The target is a STAS domain-containing protein from Pseudomonadota, possibly one domain of a longer chain; STAS domains are named after sulfate transporters and anti-sigma factor antagonists. The binder is a nanobody, and both chains are numbered sequentially from their first residue as shown.

Target sequence: MRLASHLDLGAAAPLLAEFKRARRQPIEVDASAVERIGGLCLQALLAAEATWRADSVPFRIVQPSQSFVEALRLAGAESILMPEATQ

Starting design: QVQLVESGGGLVQAGGSLRLSCAASGATSSISSMTWFRQAPGKEREFVAAVFLRSGSITYLPSVKGRFTISRDNAKNTVYLQMSSLKPEDTAVYYCGGLVYDGGTGTVLDDYWGQGTQVTVSS

In silico complex, binder last:
């Protein structure tokens, strides 16, 4: 699953629909193209991570762009979405 | 369209070994992962092991780590689950599953599941 470069307000519904289709399957979320991420899409990622954790199924963000990592840090979400990156 | 066929299940004594196979056919170039799940009677489906086909990353259920090994033969579009040191608690129907995505857009199109293969571990 590959994230769009601009995860704005209009991207939130399509992103949630993709997570719904992929539910209960291990997923790698490719964040290499991300240039910006808005609050609603960030909430969608946090909700997906929580759902996968509750289902005991692997959820991983891979190849995060620098912009993606910086956005997560500013929002205080890096330790939740990318726990290995804080070590 | 992707089809999955599991094989290699059967009856085995505790401490024994089995090797499960999951053969994928159809539009296999669109598969993002191949995953083993299991479901015992009256229980929810449980994740066992996965291989992510793009990254090569492998993940296991903690209770099977060190006893089970997932491996892949790319030429045959087949994933294996080598099970050793089997316990009665491992008795379940084992399913192969994964995700199909659009290679152009990278969007998730669907999930897919095999029919399952029975593994029975007697004490």
């Amino acid at each position: 699953m590959r994230l769009a470069s601009h995860l704005d307000l209009g991207a939130a519904a399509p992103l949630l629909a993709e997570f719904k289709r992929a539910r209960r399957q291990p997923i790698e979320v490719d964040a290499s193209a991300v240039e910006r991420i808005g609050g609603l899409c960030l909430q969608a990622l946090l909700a997906a991570e929580a759902t996968w954790r509750a289902d005991s199924v692997p959820f991983r963000i891979v190849q995060p762009s620098q912009s993606f990592v910086e956005a997560l840090r500013l929002a205080g979400a890096e330790s939740i979405l990318m726990p290995e990156a804080t070590q | 369209q992707v089809q999955l066929v599991e094989s290699g299940g059967g009856l085995v004594q505790a401490g024994g070994s089995l090797r499960l196979s999951c053969a994928a056919s159809g539009a296999t170039s669109s598969i993002s992962s191949m995953t083993w799940f299991r479901q015992a009677p009256g229980k929810e489906r449980e994740f066992v092991a996965a291989v992510f086909l793009r990254s090569g990353s492998i993940t296991y259920l903690p209770s099977v780590k060190g006893r089970f090994t997932i491996s892949r033969d790319n030429a045959k579009n087949t994933v294996y689950l080598q099970m050793s040191s089997l316990k009665p608690e491992d008795t379940a129907v084992y399913y192969c599953g994964g995700l199909v995505y659009d290679g152009g857009t990278g969007t998730v199109l669907d999930d897919y599941w095999g029919q399952g293969t029975q593994v029975t571990v007697s004490s």

The starting nanobody sits where several pieces of the target meet: the chain start at Met1 and Arg2, the helix carrying Glu18, Arg21 and Ala22, the loop from Arg23 to Pro26, the strand from Ile27 to Asp30, and a further stretch around Pro58 and Arg60. The surface is mixed, with greasy spots at Met1, Ala22, Pro26 and Ile27 set among many arginines and a few acids.

The binder covers it with two loops and some framework. In CDR2, Phe52 lies against target Pro26, Ile27 and Glu28, Arg54 forms a salt bridge with target Asp30, and Ser55 and Ser57 hydrogen-bond to target Glu28 and Arg60. In CDR3, Leu99 rests on target Ala22 and Gln25, Val108 nestles against target Met1 and Ala22, and the backbone of Gly106 pairs with that of target Arg2. Framework residues Phe37, Phe47 and Trp113 fill in around target Gln25 and Pro26. Structures and outcomes alike are computed, not measured.

The first round makes one swap, Leu99 to Trp, in CDR3. It ranks far lower than the starting design, which remains the current lead. Leu99 is a mid-sized greasy residue resting on target Ala22 and Gln25. With Trp there, the model no longer settles on a reliable placement, so its contacts can't be read. The likeliest reason is size: the bulky indole may not fit the space leucine occupies.

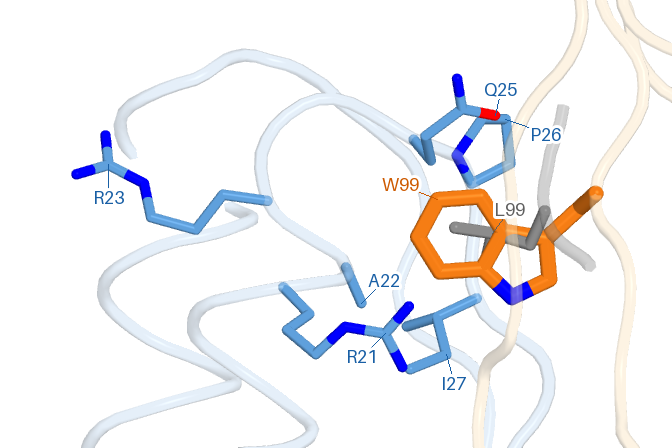
Close-up of Leu99 to Trp, with the old side chain in gray, the new one in orange and target residues Arg21, Ala22, Arg23, Gln25, Pro26 and Ile27 in blue. Only one of the repeated predictions is pictured each time, with dashes for its possible hydrogen bonds; a bond that most other predictions lack is treated as absent in the text.

Next come two neighboring CDR3 swaps, Thr107 to Asp and Val108 to Ala. The pair ranks lower than the current lead and is dropped. Thr107 had packed against target Glu18; Asp107 finds no lasting partner, perhaps because two acids repel. Val108 had packed on target Met1 and Ala22 while its backbone bonded to target Glu18 and Arg21, but Ala108 only grazes Arg21. The Gly106 pairing with target Arg2 goes too, and new packing of binder Asp111 on target Gln25 doesn't make up for it. The two swaps can't be judged separately.

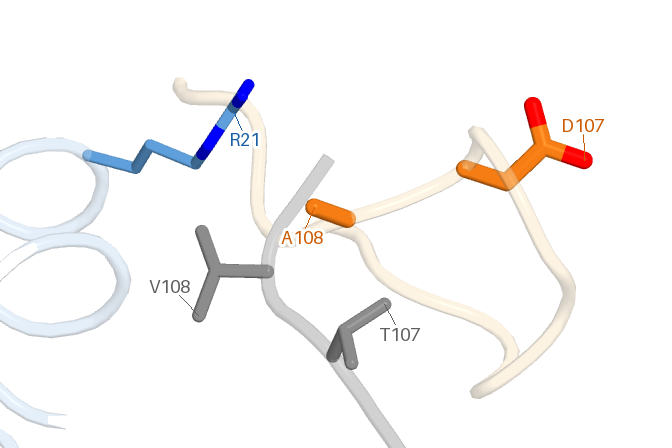
Close-up of Thr107 to Asp and Val108 to Ala near target Arg21, with the old binder laid onto the new pose.

This round pairs Phe52 to Val in CDR2 with Gly106 to Phe in CDR3. Predicted binding is far weaker, and the current lead stands. Phe52 had spread its ring over target Pro26, Ile27 and Glu28, and Gly106 had met target Arg2 backbone to backbone. Neither replacement can be placed dependably. Valine offers much less surface and phenylalanine adds bulk where there was no side chain at all; either could be to blame.

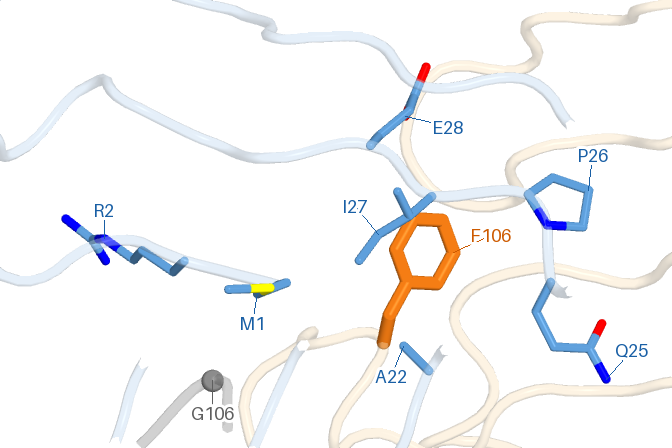
Close-up of Gly106 to Phe, laid onto the earlier design's pose, with target residues Met1, Arg2, Ala22, Gln25, Pro26, Ile27 and Glu28.

Val108 returns, now as a single swap to Trp. It underperforms the current lead in silico and isn't kept. Trp108 packs on target Glu18 and Arg21, but gives up valine's packing on Met1 and Ala22 and its backbone bonds to Glu18 and Arg21. Binder Gly106 loses its pairing with target Arg2 and Thr107 its packing on Glu18, while binder Leu109 moves onto Met1. Tryptophan is probably too large to sit as valine does.

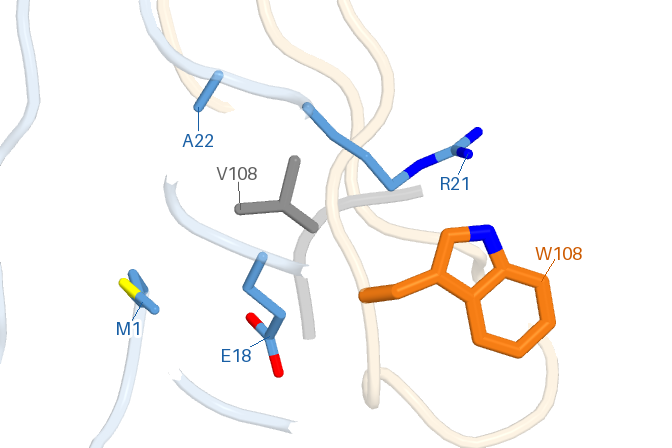
Close-up of Val108 to Trp, with target residues Met1, Glu18, Arg21 and Ala22.

Phe52 is then tested alone, as Phe52 to Gly. Predicted affinity falls sharply, and the current lead is unchanged. The swap removes the whole side chain that covers target Pro26, Ile27 and Glu28, and the model loses its dependable placement. Since nothing else changes, this result belongs to position 52: the aromatic ring, or at least its greasy bulk, appears to be needed there.

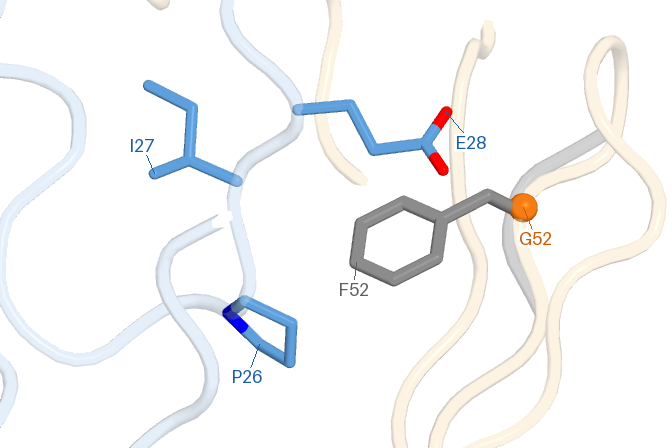
Close-up of Phe52 to Gly, laid onto the earlier design's pose, with target residues Pro26, Ile27 and Glu28.

Gly98 to Phe, at the start of CDR3, is also a lone swap. It outperforms the starting design in silico and becomes the current lead. The contacts don't explain why. The backbone of residue 98 bonds to target Gln25 both before and after, while binder Phe37 loses packing on target Pro26 and Leu99 loses packing on Gln25. Binder Arg54 now lies near target Arg2, a pairing of like charges that shouldn't help.

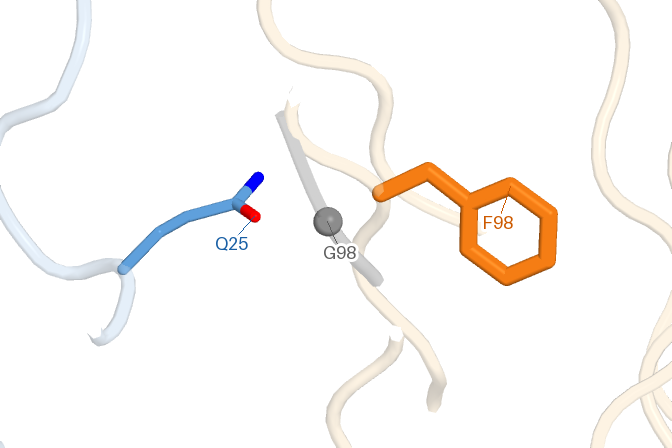
Close-up of Gly98 to Phe, with target residue Gln25.

With Phe98 in place, Ser57 to Thr in CDR2 and Gly97 to Val in CDR3 are tried together. The double swap ranks lower, so the current lead carries on. In that lead, Ser57 hydrogen-bonds to target Glu28, and Thr57, which also has a hydroxyl, keeps the bond. Residue 97 only brushes target Gln25 either way. The losses lie nearby: the backbone bonds of binder Phe98 and Tyr112 to Gln25, and Trp113's packing on target Arg24. Extra bulk at 97 may disturb this stretch, but the pairing leaves that open.

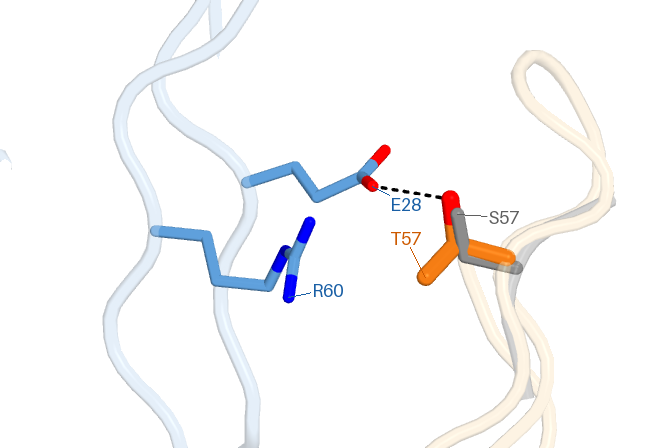
Close-up of Ser57 to Thr, with target residues Glu28 and Arg60.

A single CDR2 swap follows, Ser55 to Ala. Predicted binding is far weaker, and the current lead holds. Serine and alanine are close in size, but alanine has no hydroxyl, so the hydrogen bond to target Glu28 disappears and only a light touch remains. Binder Phe37 also loses its packing on target Gln25. The missing polar group is the simplest explanation.

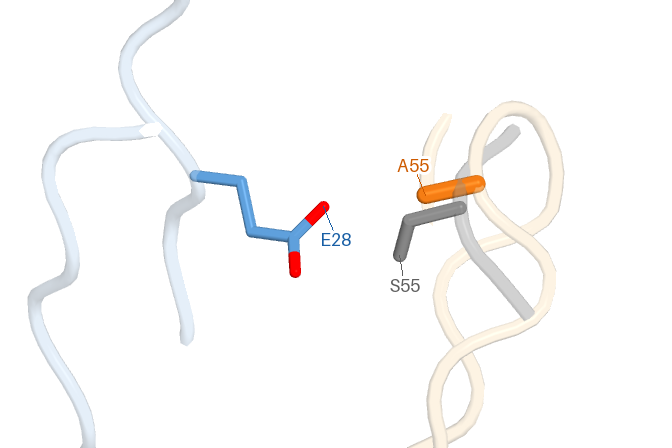
Close-up of Ser55 to Ala, with target residue Glu28.

Two late CDR3 positions change at once in Leu109 to Arg and Asp111 to Ala. Together they rank higher, and both are carried forward in the new current lead. Their own contacts hardly move: residue 109 still skims target Arg21, and residue 111 still skims Arg21 and Gln25. The one gain is binder Leu99 packing on Gln25 again. That seems a thin basis for the improvement, and neither swap can claim it alone.

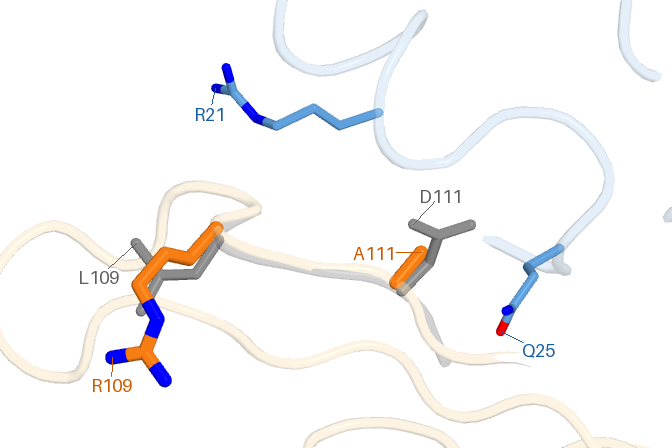
Close-up of Leu109 to Arg and Asp111 to Ala, with target residues Arg21 and Gln25.

Both CDR2 serines change in this round, Ser55 to Asn and Ser57 to Tyr. The result ranks far below the current lead and is set aside. Each serine had hydrogen-bonded to target Glu28, and neither new residue has a placement worth trusting. Both replacements are polar but larger, so crowding beside Glu28 is a reasonable guess, though the round can't say which one matters more.

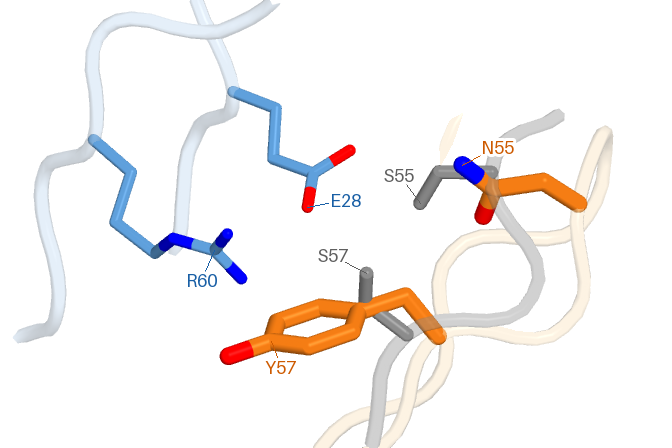
Close-up of Ser55 to Asn and Ser57 to Tyr, laid onto the earlier design's pose, with target residues Glu28 and Arg60.

Phe98 to Gly, which restores the starting residue, is combined with Ala111 to Thr. Predicted affinity falls, and the current lead keeps Phe98 and Ala111. Gly98 merely touches target Gln25 where Phe98's backbone had bonded to it. Thr111 does pack on Gln25, and binder Thr59 and Val108 gain packing on target Pro58 and Arg21, but Tyr112's backbone bond to Gln25 and Trp113's packing on Arg24 are lost. The drop agrees with the earlier gain from Phe98, without proving that residue 98 is the cause.

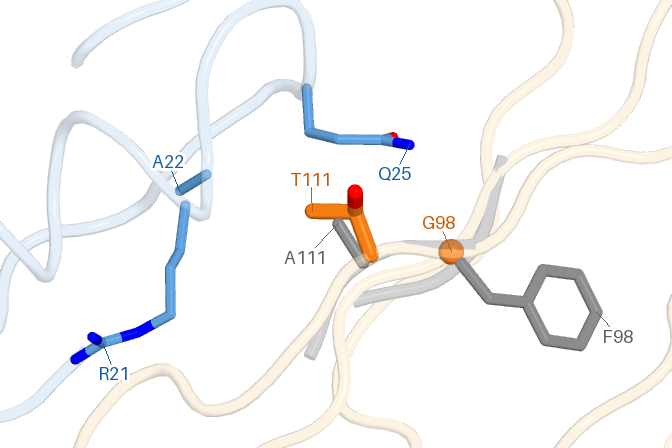
Close-up of Phe98 to Gly and Ala111 to Thr, with target residues Arg21, Ala22 and Gln25.

Now Ser57 to Arg is joined by Tyr112 to Trp. The pair ranks far lower, and the current lead is kept. Arg57 forms a salt bridge with target Glu28, but it also crowds target Arg60, which carries the same charge, and that repulsion may cancel the benefit. The whole pose shifts. Trp112 keeps the backbone bond to target Gln25, while Phe98 loses its own.

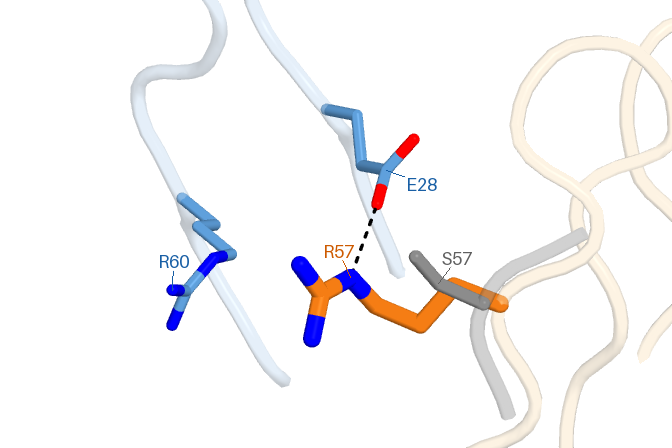
Close-up of Ser57 to Arg, with target residues Glu28 and Arg60.

Ser55 to Asn reappears, this time beside Thr59 to Met, also in CDR2. Predicted binding is weaker, and the current lead survives. Asn55 holds no steady contact, so serine's bond to target Glu28 is gone. Met59 packs on target Pro58 and Arg60, where threonine had only touched Pro58. Farther off, the side chain of binder Tyr101 drops its hydrogen bond to the backbone of target Met1. Greasy contact at 59 evidently doesn't offset the rest.

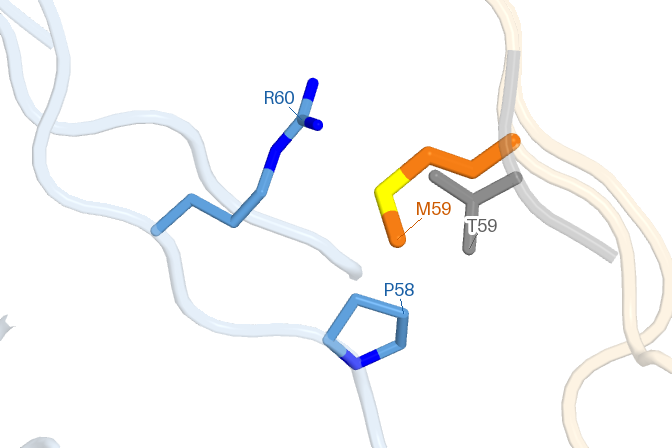
Close-up of Thr59 to Met, with target residues Pro58 and Arg60.

Ser57 to Arg is tried again, with Ala111 to Met. Once more the design ranks far lower, and the current lead stays put. Arg57 repeats its mixed behavior, bridging to target Glu28 while sitting close to like-charged Arg60. Met111 packs on target Ala22 and Gln25, yet Leu99 loses its packing on Gln25, and Phe98 and Tyr112 lose their backbone bonds to it. The long methionine may displace its neighbors, though Arg57 could equally be at fault.

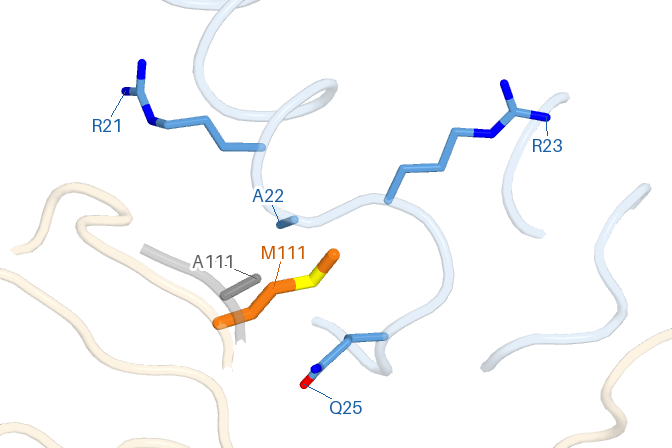
Close-up of Ala111 to Met, with target residues Arg21, Ala22, Arg23 and Gln25.

Tyr112 to Phe is a minimal swap that removes one hydroxyl. It ranks level with the current lead, which is retained. The contact here is a backbone hydrogen bond to target Gln25, and it persists. That fits the outcome, since the lost hydroxyl had no recorded role at the interface.

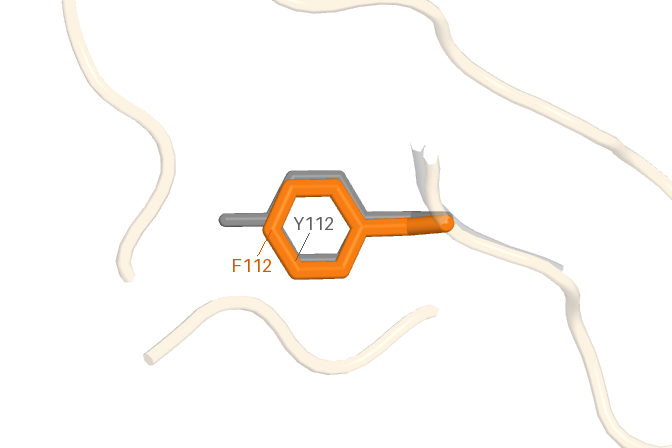
Close-up of Tyr112 to Phe, where no target residue is close enough to be drawn.

Ser33 to Asn in CDR1 goes together with Gly103 to Pro in CDR3. The pair ranks higher and becomes the current lead. Asn33 lightly touches target Pro26 and Ile27, where serine reached only Pro26. Residue 103 has no steady contact before or after, so any help from proline would have to be indirect, perhaps through a stiffer loop. Binder Leu99 exchanges its packing on target Gln25 for a backbone bond to it. The credit stays shared.

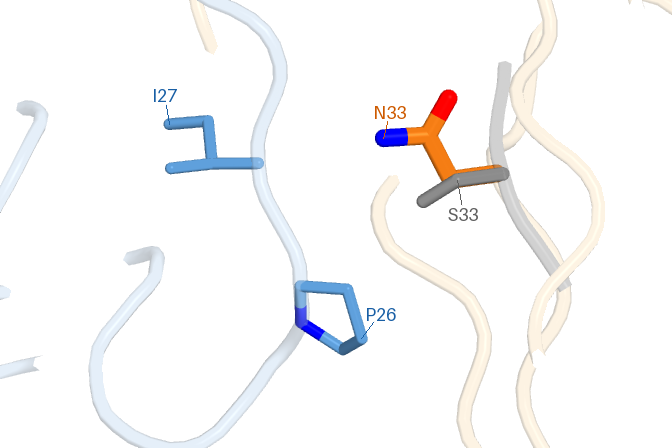
Close-up of Ser33 to Asn, with target residues Pro26 and Ile27.

Ser55 to Asn is paired here with Gly104 to Pro in CDR3. Predicted affinity falls far below the current lead, which stands. Asn55 only brushes target Glu28 instead of bonding to it, and Pro104 only brushes target Arg2, where glycine's backbone had made a hydrogen bond. Tyr101 again loses its bond to the backbone of Met1. Proline's rigid ring may not suit position 104, but Asn55 clouds the verdict.

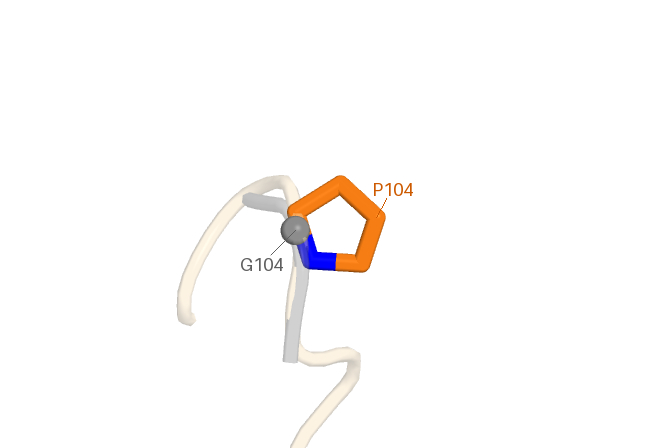
Close-up of Gly104 to Pro, where no target residue is close enough to be drawn.

The best design overall is therefore the lead from the Ser33 to Asn and Gly103 to Pro round. It differs from the start at five positions, with Asn33, Phe98, Pro103, Arg109 and Ala111, and its predicted binding is far stronger.

Best design: QVQLVESGGGLVQAGGSLRLSCAASGATSSISNMTWFRQAPGKEREFVAAVFLRSGSITYLPSVKGRFTISRDNAKNTVYLQMSSLKPEDTAVYYCGFLVYDPGTGTVRDAYWGQGTQVTVSS

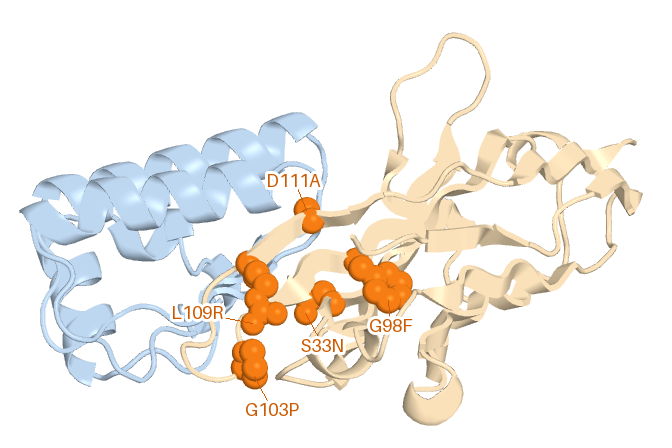
The whole final complex, with the target in pale blue, the binder in pale orange and the side chains that differ from the start as orange spheres.

What this target wants, as far as the predictions go, is a greasy anchor in CDR2, small polar residues beside it, and a CDR3 whose backbone stays close. Phe52 is the clearest anchor, covering target Pro26, Ile27 and Glu28; losing it alone is very costly. Beside it, Ser55 should keep its hydroxyl for target Glu28. Alanine fails there on its own, and asparagine falls short in all three of its pairings. Ser57 also looks best left small: threonine, tyrosine and arginine all appear in weaker designs, though never alone, and arginine brings a like charge close to target Arg60.

In CDR3, the predictions favor mid-sized greasy side chains at Leu99 and Val108, against target Ala22 and, for Val108, Met1 as well. Tryptophan is too much at either place, and alanine at 108 looks too little, though it was tried only alongside another swap. Phe98 is favored over glycine for reasons the contacts don't show. Gly104 and Gly106 bring their backbones to target Arg2, so side chains or proline there are a risk, while proline at 103 is tolerated and may help. Position 112 accepts tyrosine or phenylalanine alike. At 111, alanine belongs to the best design, and the larger threonine and methionine both came with losses, again in company.

The broader caution is that new contacts alone are a poor guide. Several weaker designs gain packing or even a salt bridge while losing the backbone bonds to target Gln25 and Arg2, and the predictions favor keeping those bonds over adding bulk.